# An antibody Fv against an Oscillibacter DNA-binding protein

Target, a DNA-binding protein from Oscillibacter (possibly one domain of it): MPARMRTAEGALTIIKEADPESAVSLRCIRRLINTGAVPHVAVGCKKLVNVDKLLSYFEGGTNNEN

Starting Fv: VH: QVQLQQSGAELMKPGASVKISCKATGYTFTKYYMEWVKQRPGHGLEWIGEIYPGSGETNYNEKFKGKATFTADTSSNTAYMQLSSLTSEDSAVYYCARSSPLGFEAMYYWGQGTSVTVSS VL: DIKMTQSPSSMYASLGERVTITCKASQDIKNFLSWFQQKPGKSPKTLIYRASNLADGVPSRFSGSGSGQDYSLTISSLEYEDMGIYYCLQYGSESDTFGSGTKLEIK

The starting Fv sat on the target helix running from L26 to T35, also touching the preceding loop at A23 and S25 and the tail from N63 to E65. The helix presented positively charged R27 and R31, followed by polar N34.

Binder residues are marked VH or VL and numbered sequentially along each chain, not by an antibody scheme; unmarked residues are the target's. All structures and binding effects here, however plausible, were computed and not measured.

## Polar contacts along the helix and tail

The first variant combined VL E94R and VL D96E. VL E94 had rested on S25 and L26 and hydrogen-bonded to the backbone of L26 and R27, while VL D96 formed a salt bridge with R27. The pair came out behind the starting design in the prediction, with no reliable pose. An arginine so near R27 may have been repelled, though the longer acid at VL 96 could also have contributed.

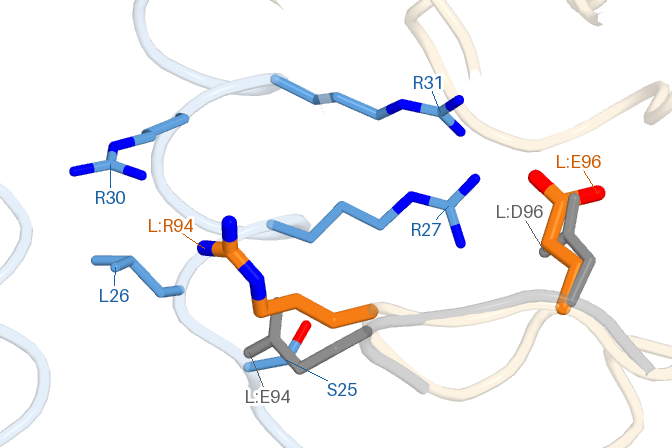
VL E94R and VL D96E laid onto the earlier pose near target S25, L26, R27, R30 and R31, with old side chains gray, new ones orange and target residues blue. Only one of the repeated predictions is pictured each time, with dashes for its possible hydrogen bonds; the discussion ignores those that don't recur across predictions.

VH E57N and VH S100K replaced residues that hydrogen-bonded to N34 and E65, respectively. The prediction put this variant behind, and its placement was uncertain. Both substitutions made the binder more positive, plausibly a poor match for an arginine-rich helix, but their effects were not separated.

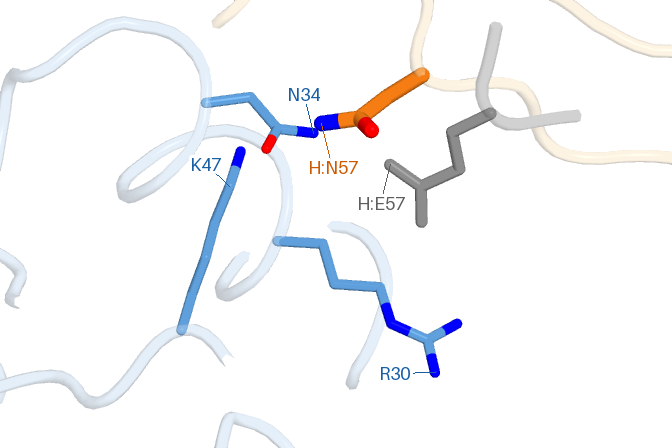
VH E57N with target R30, N34 and K47.

VL D96Y exchanged the acid paired with R27 for an aromatic ring. It came out behind in the prediction. No dependable pose emerged, so lost charge pairing and crowding by the ring both remained possible causes.

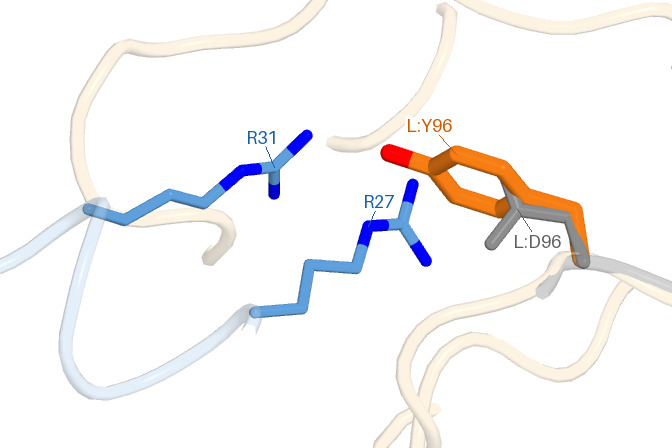
VL D96Y laid onto the earlier pose, beside target R27 and R31.

VH E50Q altered a glutamate that formed salt bridges with both R27 and R31. This variant also fell behind in the prediction and could not be placed with confidence. Glutamine keeps nearly the same shape without the charge, suggesting that the charge itself mattered here.

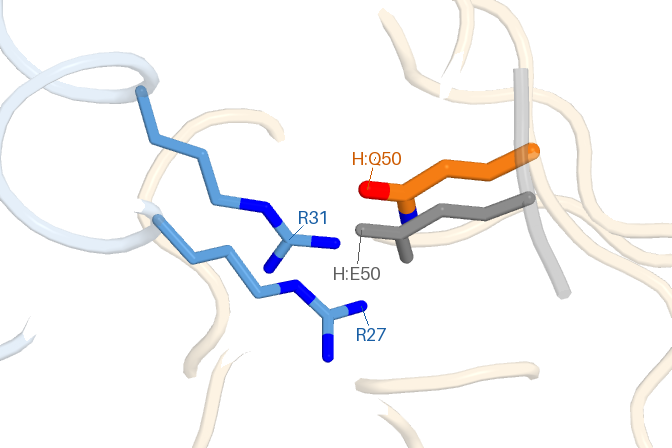
VH E50Q with target R27 and R31.

## CDR-H3 and the VL loops

VH L102G was paired with VL K30L. VH L102 had packed against L32, T35 and E65, with a backbone hydrogen bond to E65, and VL K30 had touched A23. The variant came out far ahead in the prediction and became the current lead.

The pose shifted. VH G102 only grazed T35 and A37, while VL L30 lay against A23 and V24. VH Y33 gained contact with T35, VH Y52 hydrogen-bonded to the N34 backbone, and the VH F104 backbone bonded to R31. VH F104 left N63 and N64, and VH E57 lost its bond to N34. Removing the CDR-H3 leucine may have let the Fv settle better on the helix, although this variant could not divide the credit between its substitutions.

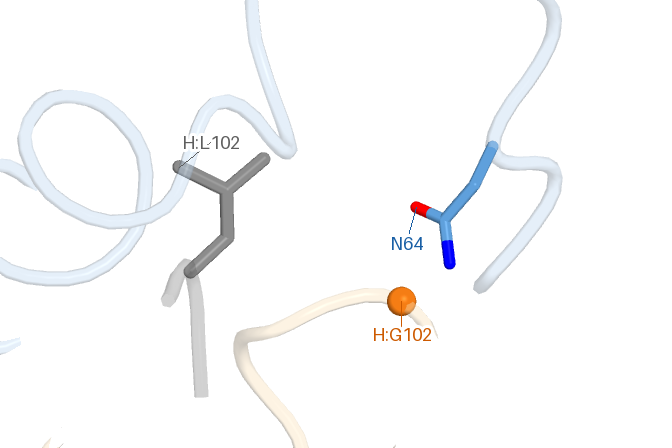
VH L102G near target N64, with the old binder laid onto the new pose.

VH P101D changed a proline that had no persistent target contact in the current lead. In the prediction, it came out behind. The aspartate found no steady partner either. VH W47, E50 and E57 gained contacts along the helix, while VL D28 and L30 lost A23. These changes did not clearly explain the result; proline may have helped hold CDR-H3 in shape.

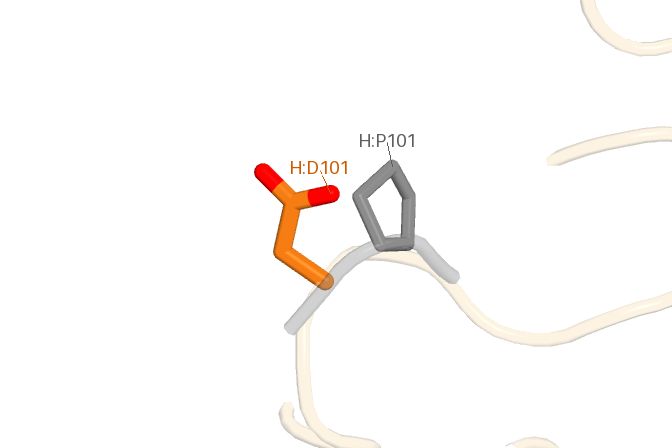
VH P101D, with no target residue near enough to be drawn.

VL G92I added a branched side chain where glycine had offered only a backbone hydrogen bond to S25. The prediction placed it far ahead, and it was carried forward as the current lead. The isoleucine packed against A23 and V24, contacts that VL D28 and L30 gave up, and its main chain bonded to that of S25. VH W47 and N59 also reached R27, and VH E57 regained N34. Covering the small nonpolar side chains of the target loop while pairing with its backbone probably accounted for the gain.

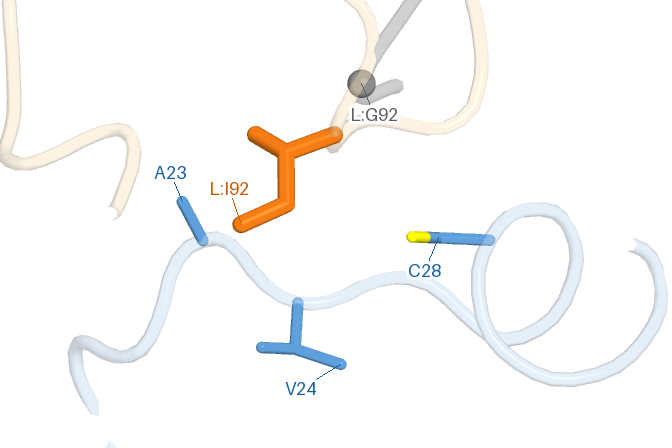
VL G92I with target A23, V24 and C28.

## The VH aromatic residues and N34

VH Y33W enlarged a tyrosine that lay against R31, N34 and T35 and hydrogen-bonded to N34. It came out behind the current lead in the prediction. Of those partners, tryptophan kept only R31. VH Y52 moved from N34 to T35, VH S100 reached E65, and VL F32 lost C28. The larger ring, lacking the hydroxyl, seemed to disturb the fit around N34.

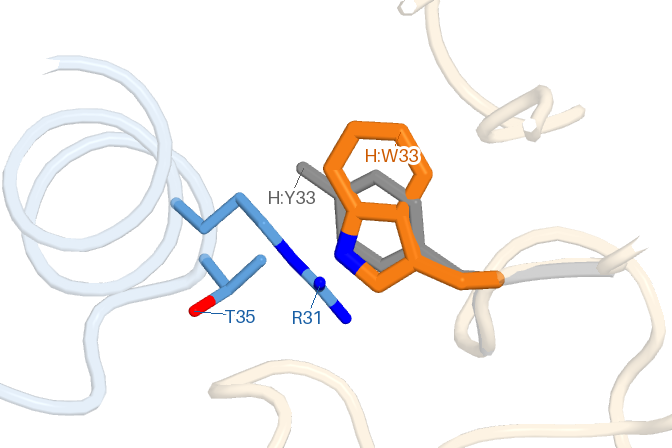
VH Y33W beside target R31 and T35, with the old binder laid onto the new pose.

VH Y52G and VH F104W were tested together. VH Y52 had packed on N34 and bonded to its backbone, and VH F104 had rested on Y57. The combination finished behind in the prediction. Glycine made no lasting contact, whereas tryptophan kept Y57 and added T62. Uncovering N34 was a plausible cost, but the larger CDR-H3 ring could not be excluded as the cause.

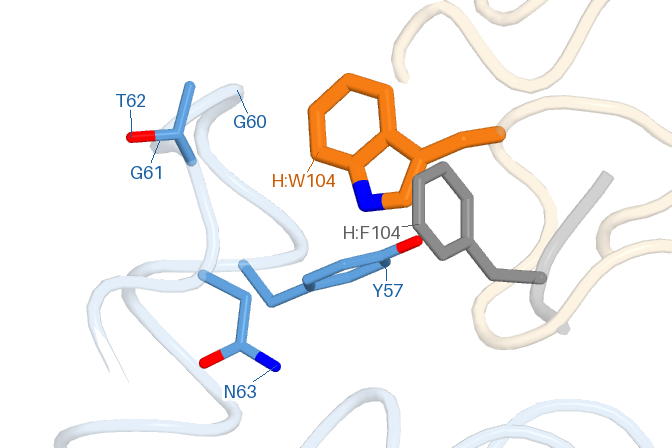
VH F104W near target Y57, G60, G61, T62 and N63, with the old binder laid onto the new pose.

Another variant joined VH Y52E, at the same N34 contact, with VL D96S, at the salt bridge to R27. It came out about level in the prediction, and neither substitution was kept. The glutamate still packed against N34, the serine hydrogen-bonded to R27, and VH E50 added packing on that arginine. A small polar residue could apparently serve at VL 96, at least with an acid added elsewhere, although opposing effects may have cancelled.

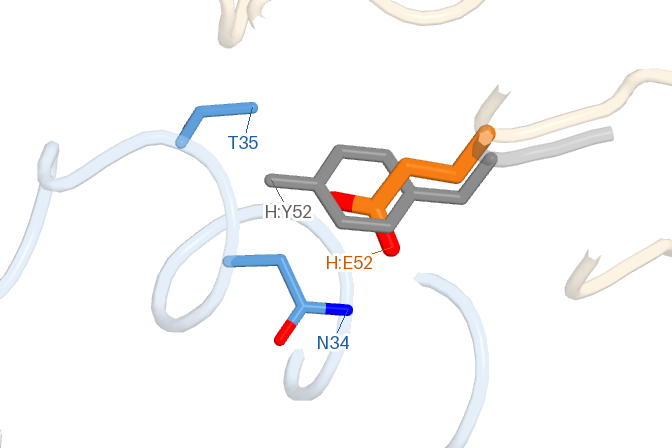
VH Y52E with target N34 and T35.

VH Y33E put an acid in place of the ring spanning R31, N34 and T35. The prediction left it behind the current lead. Glutamate retained only packing on R31, and VH Y52 and E57 also lost N34. New contacts elsewhere, including a backbone bond from VH G102 to A37, evidently did not compensate. As with tryptophan, the result suggested that this tyrosine supported its neighbors' hold on N34.

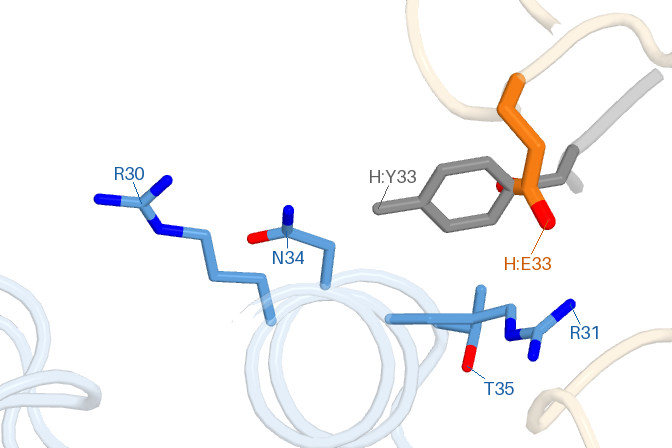
VH Y33E with target R30, R31, N34 and T35.

VH Y52W enlarged the other tyrosine, which touched N34 and bonded to its backbone. This variant came out roughly even in the prediction and was not adopted. Tryptophan covered N34 and T35 without the hydrogen bond. Together with the glutamate variant, this suggested that contact with N34 mattered more at VH 52 than that particular bond.

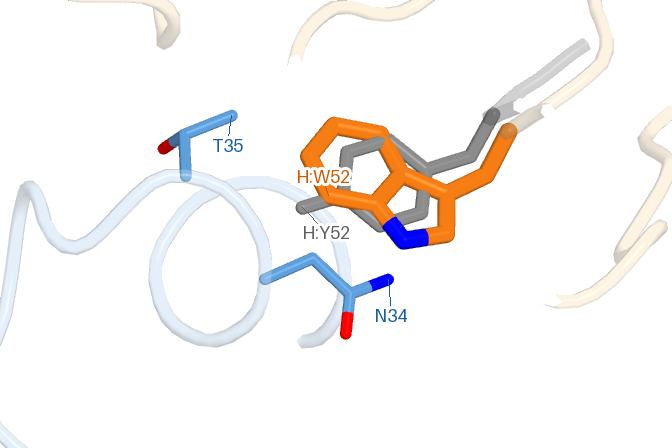
VH Y52W with target N34 and T35.

## Around Y57 and F58

VL R50K was combined with VL D96H. In the current lead, VL R50 hydrogen-bonded to the backbone of Y57 and F58, and VL D96 paired with R27. The variant came out far behind in the prediction. Lysine only brushed Y57, G60 and G61, and histidine made a hydrogen bond to R27 in place of the salt bridge. VL E94 lost its bond to the R27 backbone, though VL I92 gained F58. Lysine probably could not reproduce arginine's spread of hydrogen-bond donors, but the histidine may have shared responsibility.

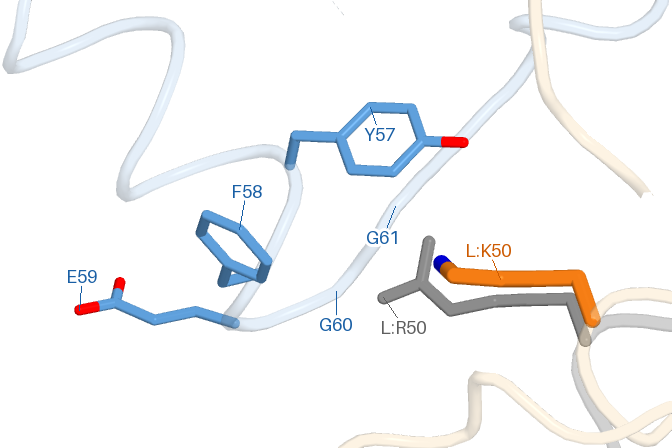
VL R50K with target Y57, F58, E59, G60 and G61.

VH G103Y added a ring at a glycine that made only marginal contact with R31 and T35. The prediction showed little difference, so the current lead stayed. Tyrosine packed against T62 and N64, while VH F104 moved from Y57 to T35. The added tail contacts may simply have offset the loss at Y57.

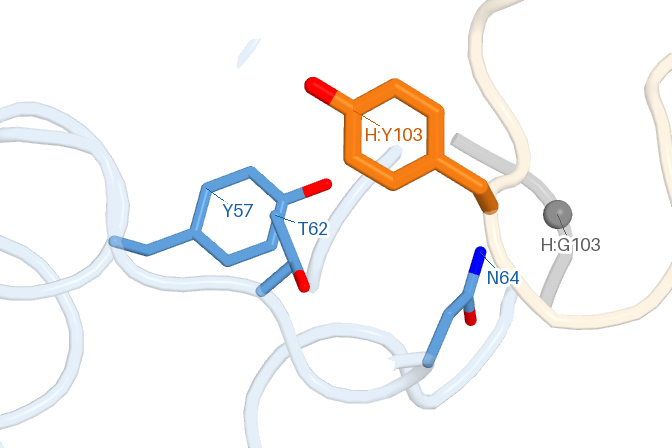
VH G103Y near target Y57, T62 and N64, with the old binder laid onto the new pose.

VL L30K restored the original lysine in place of a leucine that now rested on F58. It came out about level in the prediction and was not retained. Lysine touched V24 and F58, presumably through its hydrocarbon stem. This pointed to VH L102G as the main source of the earlier paired gain, although the reversal was tested with VL I92 already present.

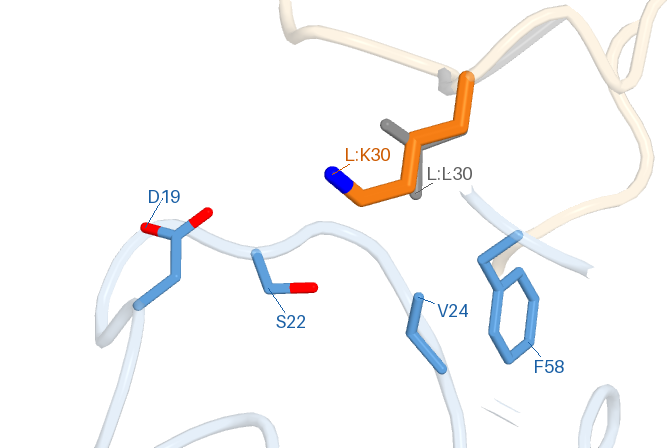
VL L30K with target D19, S22, V24 and F58.

## The resulting interface

The best design carried VH L102G, VL K30L and VL G92I. It came out far ahead of the start in the prediction, with a confidently modelled interface.

Final Fv: VH: QVQLQQSGAELMKPGASVKISCKATGYTFTKYYMEWVKQRPGHGLEWIGEIYPGSGETNYNEKFKGKATFTADTSSNTAYMQLSSLTSEDSAVYYCARSSPGGFEAMYYWGQGTSVTVSS VL: DIKMTQSPSSMYASLGERVTITCKASQDILNFLSWFQQKPGKSPKTLIYRASNLADGVPSRFSGSGSGQDYSLTISSLEYEDMGIYYCLQYISESDTFGSGTKLEIK

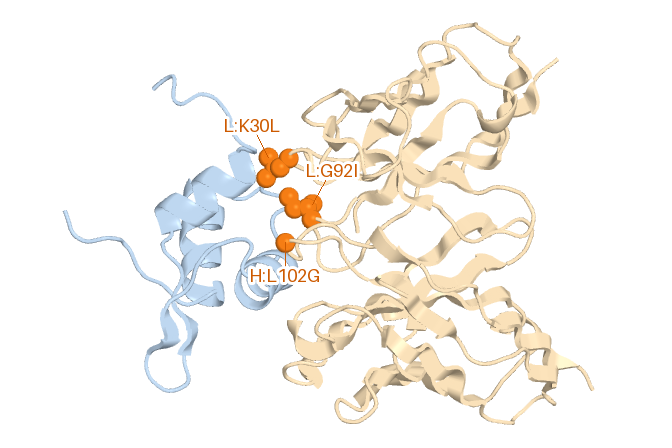
The final complex, with the target pale blue, the binder pale orange and side chains that differ from the start shown as orange spheres.

The predictions favored an acidic patch facing R27 and R31. VH E50 had the clearest support, and was joined by VH E35, which was never varied, and VL D96. VL E94 bonded to the nearby backbone. Serine at VL 96 was tolerated in one pairing, whereas tyrosine there, a neutral VH 50 and variants adding positive charge beside the helix were disfavored.

On either side of that patch, the predictions favored a nonpolar isoleucine at VL 92 against A23 and V24, and tyrosine at VH 33 against R31, N34 and T35, where neither tryptophan nor glutamate would do. VH 52 appeared flexible provided its side chain still reached N34. Glycine at VH 102 and proline at VH 101 suited CDR-H3, and arginine at VL 50 remained the best-supported partner for the backbone of Y57 and F58. VL 30 accepted leucine or lysine, and extra contacts with the tail brought no predicted gain.